The target was a Cys-tRNA(Pro)/Cys-tRNA(Cys) deacylase from Chloroflexota, or possibly one domain of it. Its site combined a largely nonpolar helical surface with neighboring loops and strands that exposed backbone groups and several charges. The binder was a helical minibinder of 81 residues. All structures and binding outcomes described here came from computation, not experiment.

Target sequence: MPPSKPPAVRLLEARKVPHRLIRFDPAIRSAVDVAREAGVEPARVLKTLVLEPEPPQRKPVLLMVPATIEVDLKQLAAVLGLKRLRMARHADAERMTGLEVGGISALALAGKGFPALVDAAALRHATVFVSAGVRGADIELAPADLVAVTGARAVDLRPGTSAE

Starting binder sequence: GMSDEEVVRRARELHERLRRRLEREYERRIAAAKDKPAARRRAENVREALRIQGEAFEELPPAEKRRFAERMVDFSNRASQ

Modelled complex:
Amino acid sequence: MPPSKPPAVRLLEARKVPHRLIRFDPAIRSAVDVAREAGVEPARVLKTLVLEPEPPQRKPVLLMVPATIEVDLKQLAAVLGLKRLRMARHADAERMTGLEVGGISALALAGKGFPALVDAAALRHATVFVSAGVRGADIELAPADLVAVTGARAVDLRPGTSAE
Amino acid sequence: GMSDEEVVRRARELHERLRRRLEREYERRIAAAKDKPAARRRAENVREALRIQGEAFEELPPAEKRRFAERMVDFSNRASQ
């Protein structure tokens, strides 16, 4: 029997958003390896980080960034006016989202009240790739549609010239 | 077929037309949501994303503009809705 449609595909079809589903070995869990397997520039494949703000909020913050980017969470917290941000532990990320690590998707979580952020660098491509909500499946779509569906705020994550 | 310059020009026109249509749609949504701050902020986020994308495209070197155009066409031919 064919595998069931990933959660994000159902949402995009219902909203009539142009997209392309790609499938790969579900044992691949890193966005860089997905890019390699799919033959796509790593900068166009986004990973989704689950961030816990201080003071605590009802939902964690989802941050979509290119696979090649390491995020300075202290800098991001300052940009957002928060005291602190930290990466959720894998078990907590899975509990809070209902999705498996390696398959966490801001598209699949759209409309469920998760605040979303996207690296402004991702908006510069014709299309980007994000998880479909399950391991082994990504969705290609236009960045403007990604923002429209997720409501994500663009943030500039380029390393700052710190005064230190 | 068409020359490389004509392919890029047509893809640029398509990209700009779609972006401007979306910008107009989201301007209307922002105006309609003036009494709903959260909805207004979400629509403003989309407007800002469209602005960033437009500026980024114009800054691309010619070879990168061509690659961008080729990706738009390939995606358009392969995408589901």
């Amino acid at each position: 029997m064919p595998p069931s449609k990933p959660p994000a595909v159902r949402l995009l079809e219902a909203r009539k958003v142009p997209h392309r589903l790609i499938r790969f070995d579900p044992a691949i869990r890193s966005a860089v390896d997905v890019a390699r397997e799919a033959g796509v520039e790593p900068a166009r494949v986004l990973k989704t980080l689950v961030l816990e703000p201080e003071p605590p909020q009802r939902k964690p913050v989802l941050l979509m960034v290119p696979a090649t980017i390491e995020v300075d969470l202290k800098q991001l917290a300052a940009v957002l006016g928060l005291k602190r941000l930290r990466m959720a532990r894998h078990a907590d990320a899975e509990r809070m989202t209902g999705l498996e690590v390696g398959g966490i998707s801001a598209l699949a979580l759209a409309g469920k009240g998760f605040p979303a952020l996207v690296d402004a660098a991702a908006l510069r491509h014709a299309t980007v790739f994000v998880s479909a909500g399950v391991r082994g499946a990504d969705i290609e779509l236009a960045p403007a549609d990604l923002v429209a569906v997720t409501g994500a705020r663009a943030v500039d994550l380029r390393p700052g010239t710190s005064a230190e | 077929g068409m020359s490389d310059e004509e392919v890029v020009r047509r893809a640029r026109e398509l990209h700009e037309r779609l972006r401007r249509r979306l910008e107009r749609e989201y301007e209307r949504r922002i105006a309609a949501a003036k009494d709903k701050p959260a909805a207004r902020r979400r629509a403003e986020n989309v407007r800002e994303a469209l602005r960033i994308q437009g500026e980024a495209f114009e800054e691309l070197p010619p070879a990168e503009k061509r690659r961008f155009a080729e990706r738009m066409v390939d995606f358009s031919n392969r995408a589901s809705q």

At the outset, V46, A49 and I52 of the binder's second helix lay against the target's L123, V147 and A148. In its third helix, F75 rested among the target's P18, H19, T127, E140 and L141. Each step mutated the template, meaning the best binder so far, and was compared with it.

With V to F at position 46 and F to K at position 75, the binder's predicted hold on the target loosened. F46 kept the valine's partners, the target's V147 and A148, but K75 only grazed H19. A flexible, charged chain was probably a poor substitute for a ring covering that patch, although the bulk of F46 may also have mattered.

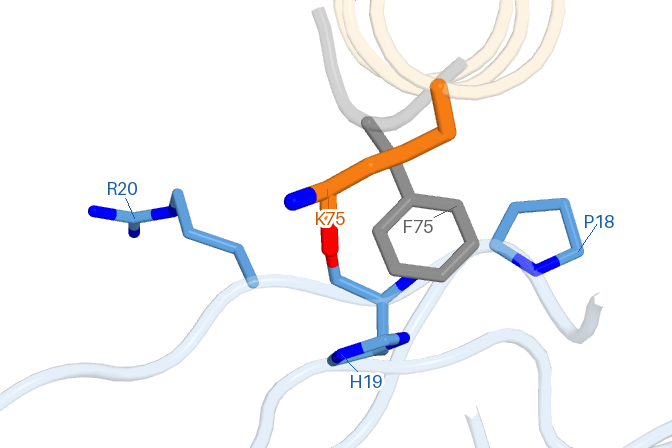
F to K at position 75 near the target's P18, H19 and R20, with the old side chain gray and overlaid on the new pose, the new one orange and target residues blue. These views use one predicted model apiece and draw its polar contacts as dashes; only those that persist from model to model count as bonds in the text.

The variant with L to N at position 50 and F to V at position 75 greatly reduced predicted binding. Neither new residue touched the target consistently, the binder shifted, and its F68 left the target's H125 and A126. Valine was presumably too short to span the surface the ring had covered.

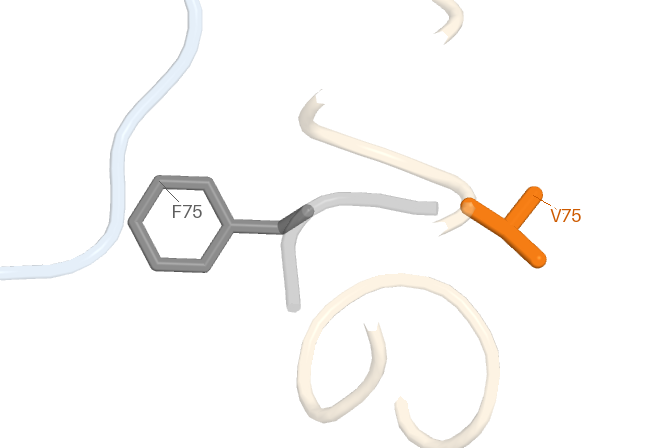
F to V at position 75, with the old binder overlaid on the new pose and no target residue near enough to draw.

Applied to the template, V to T at position 46 and A to I at position 49 strongly disfavored binding in the model. T46 lost the target's A148 and scarcely reached V147, while I49 found no partners beyond alanine's L123 and V147. A hydroxyl on this nonpolar surface, crowding by isoleucine, or both could have been responsible.

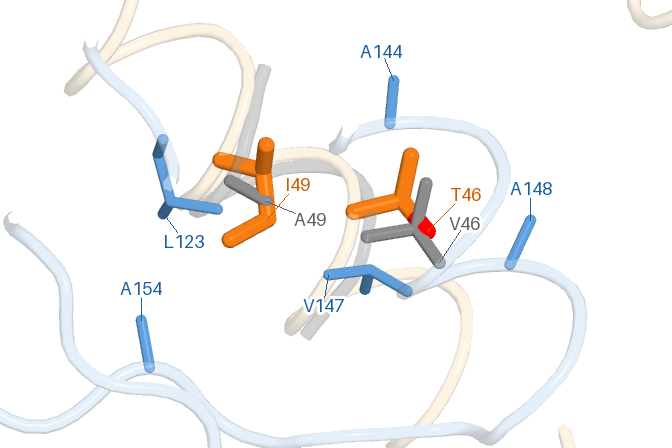
V to T at position 46 and A to I at position 49, beside the target's L123, V147 and A148.

With A to G at position 56 and F to M at position 68, the predicted hold tightened, and this variant became the template. Both residues touched less: G56 only brushed the target's R124, and M68 kept A126 but not H125. Elsewhere, the binder's I52 gained A120, and its R42 met G151 and hydrogen-bonded to the backbone of V149. The smaller or more flexible residues may have let the helices settle differently. In this template, the binder's F75 lay on A144, D145 and A148, and its R78 paired with D145.

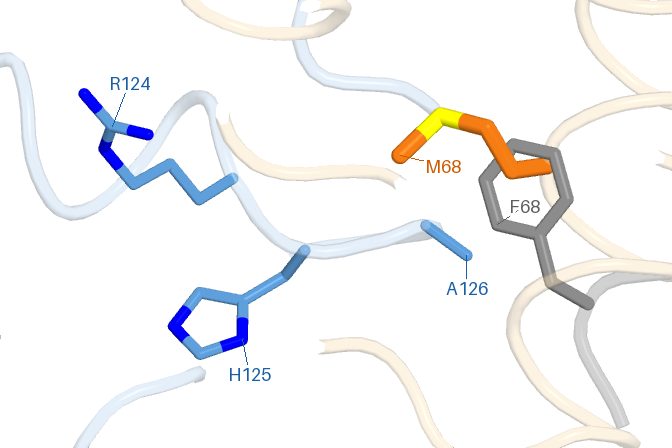
F to M at position 68 near the target's R124, H125 and A126, with the old binder overlaid on the new pose.

Changing I to F at position 52 and R to Q at position 78 sharply reduced computed binding. F52 retained the target's A120 and L123 but exchanged R124 for A154. Q78 formed a hydrogen bond to the backbone of the target's K16 and lost the salt bridge to D145, a charge pairing that a neutral amide could not reproduce.

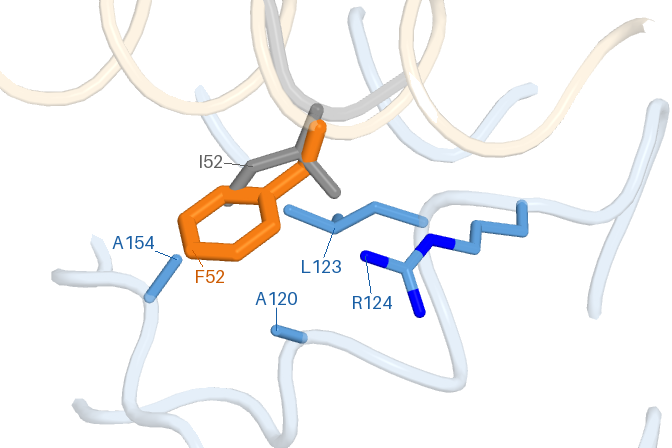
I to F at position 52 among the target's A120, L123, R124 and A154.

Introduced together, E to D at position 64 and M to F at position 68 were predicted to disfavor binding. Either acid only skimmed the target's A126, and the restored ring lay against it as methionine had. The binder's R42 lost its hydrogen bond to V149 while its Q53 gained one to L123, so the contacts offered no clear explanation.

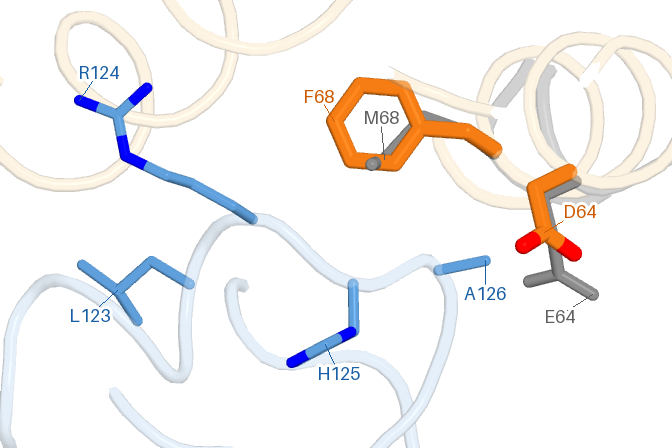
E to D at position 64 and M to F at position 68, near the target's R124, H125 and A126.

With F to W at position 75 and R to I at position 78, the modelled hold loosened greatly. The binder moved, and W75 spread across the target's P18, H19, R20, T127, E140 and L141. I78 hardly reached R20 and could not pair with D145. Broad aromatic contact apparently did not make up for the contacts given up.

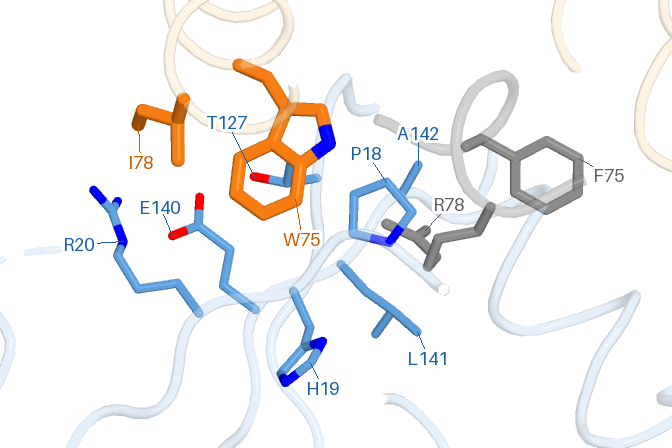
F to W at position 75 and R to I at position 78 near the target's P18, H19, R20 and T127, with the old binder overlaid on the new pose.

The variant with L to N at position 18 and E to L at position 25 improved predicted binding and became the template. Both positions lay in the first helix, without lasting target contact before or after. The binder's A49 picked up the target's L123 and its M68 picked up H125, though the bond from R42 to V149 disappeared. The benefit was presumably indirect, perhaps through the arrangement of the helices.

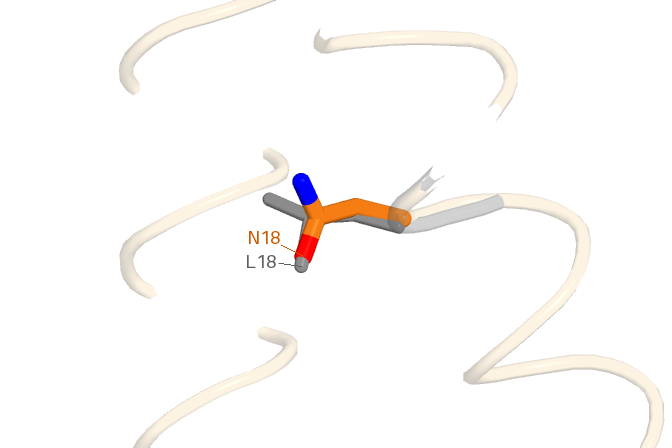
L to N at position 18, with no target residue near enough to draw.

Applied to this template, R to M at position 71 and F to Q at position 75 disfavored computed binding. M71 gave up the target's T127 for glancing contact with A126 and A142. Q75 only skirted A142, A144 and D145, whereas phenylalanine had sat firmly on A144, D145 and A148. A polar amide likely suited the alanines less well than a nonpolar ring.

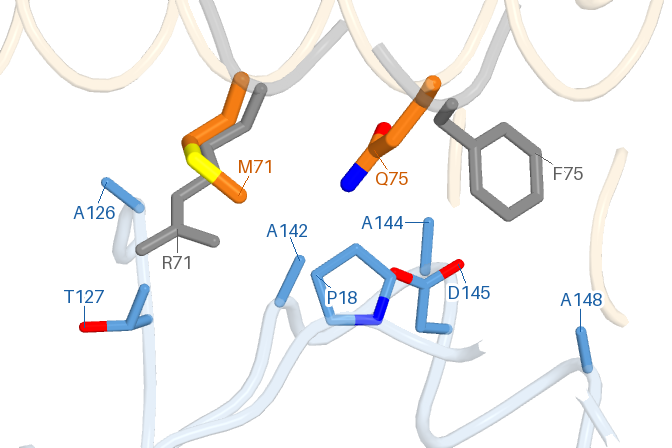
R to M at position 71 and F to Q at position 75, near the target's T127, A142, A144 and D145.

With R to V at position 42 and N to D at position 77, the predicted hold was essentially unchanged, and the template was retained. Valine lay against the target's G151 just as arginine had, suggesting that this contact needed no charge. Position 77 remained out of steady contact.

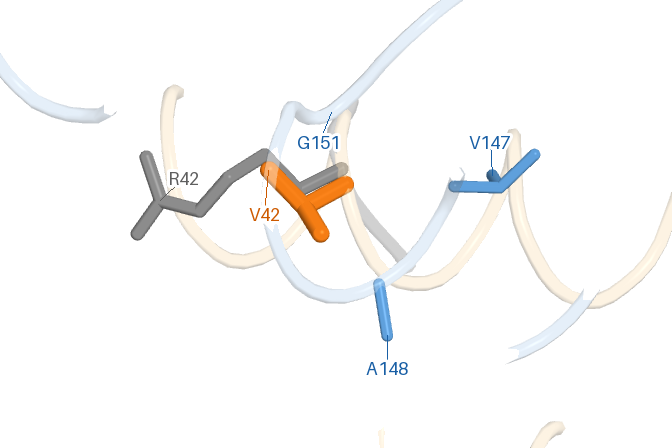
R to V at position 42 beside the target's V147, A148 and G151.

Changing V to A at position 46 and R to M at position 78 greatly reduced modelled binding. The binder shifted, A46 kept only a faint touch on the target's V147, and M78 lay on R15 instead of pairing with D145. The binder's A49 also left L123. Shortening a nonpolar contact and removing a salt bridge were both plausible costs.

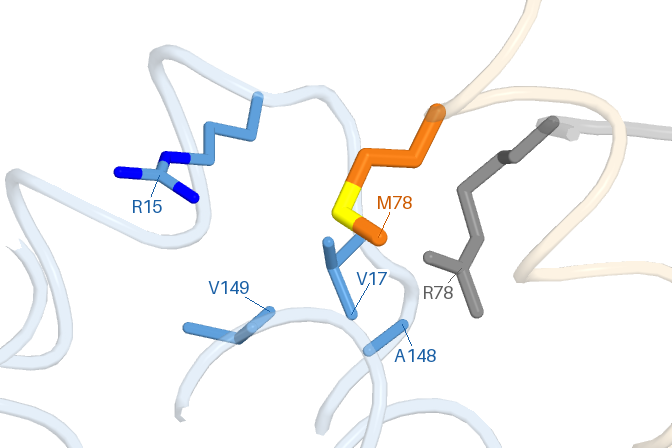
R to M at position 78 near the target's R15, V17, A148 and V149, with the old binder overlaid on the new pose.

Made together, E to A at position 59 and D to G at position 74 disfavored predicted binding. A59 lost a marginal contact with the target's R124, and G74 removed a negative charge close to the target's D145. That relief should have helped, but glycine may have destabilized the third helix, and the binder's A49 again lost L123.

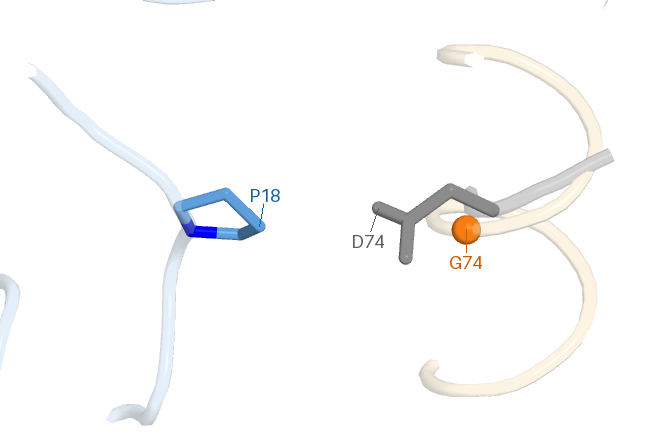
D to G at position 74 near the target's P18.

With N to Q at position 45 and L to R at position 50, the computed hold loosened markedly. The longer amide kept its hydrogen bond to the backbone of the target's G151 but no longer rested on A152. R50, like leucine, scarcely met A144, yet put a charge by that nonpolar residue. A new salt bridge between the binder's E55 and the target's R124 did not rescue the variant.

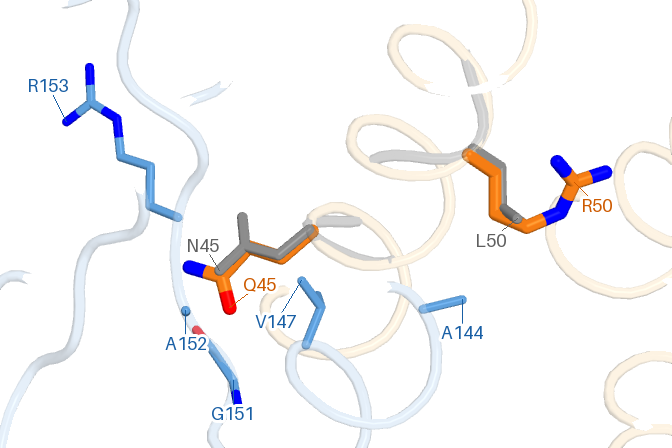
N to Q at position 45 and L to R at position 50, near the target's A144, G151, A152 and R153.

The variant with R to V at position 42 and F to L at position 57 improved predicted binding and became the template. V42 stayed on the target's G151, and position 57 had no steady contact in either form. The binder nevertheless shifted and engaged its first helix: R21 paired with the target's D145, L22 met A144, and Y26 hydrogen-bonded to the backbone of A148. Since V42 had appeared in a neutral pair, L57 may have enabled the move, but it was never tested alone.

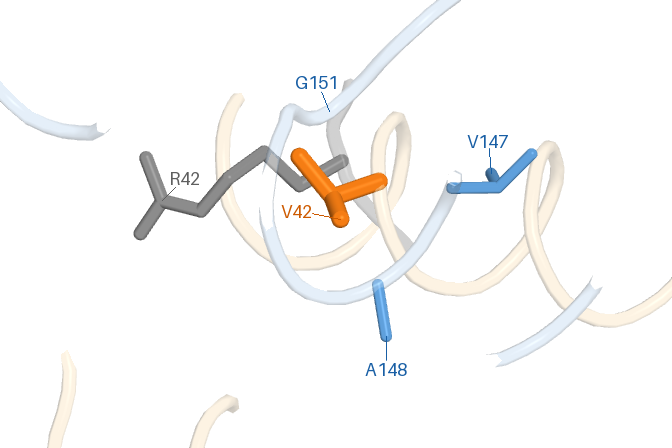
R to V at position 42, shown with the target's V147, A148 and G151.

Applied to the new template, Y to Q at position 26 and Q to Y at position 53 strongly disfavored binding in the model. Q26 lost the target's A148 entirely. Y53 lay on the target's L123, P143 and A144 and kept a hydrogen bond to A126, but lost those to the backbone of L123 and H125. The binder moved, and its R21 and L22 left their partners, suggesting that one or both original residues had anchored the pose.

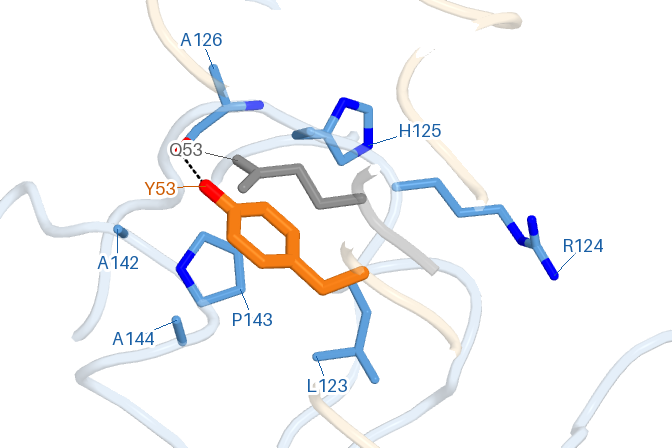
Q to Y at position 53 among the target's L123, H125, A126, P143 and A144.

The best design overall carried N18, L25, V42, G56, L57 and M68. It was predicted to bind far better than the start, with a confidently modelled interface.

Final binder sequence: GMSDEEVVRRARELHERNRRRLERLYERRIAAAKDKPAARRVAENVREALRIQGEGLEELPPAEKRRMAERMVDFSNRASQ

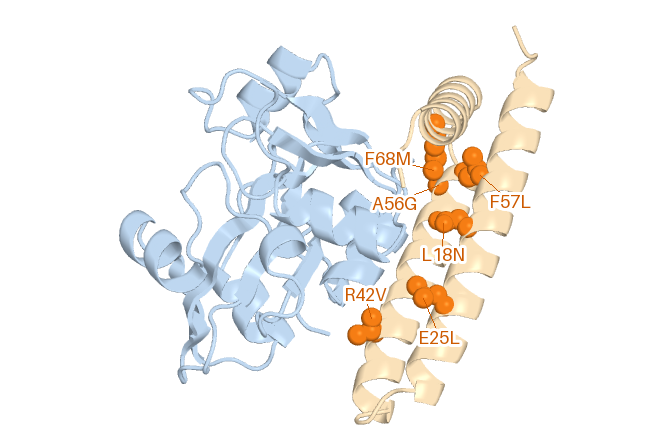
The final complex, with the target pale blue, the binder pale orange and side chains that differ from the start as orange spheres.

Because mutations came in pairs, preferences at single positions remained inferences. The predictions favored compact nonpolar residues, the binder's V46, A49, L50 and I52, over the target's L123, A144, V147 and A148. Around them, they favored the binder's N45, Q53 and Y26 for hydrogen bonds to exposed backbone, and an arginine paired with the target's D145, supplied first by R78 and later by R21. They also favored methionine at position 68 against A126, and phenylalanine at position 75, which ended back beside the target's P18 and H19. The changes to avoid, by these predictions, were polar, smaller or bulkier replacements at positions 46 and 75, extra bulk at 49 and 52, polar residues at 50, and loss of the partner for D145.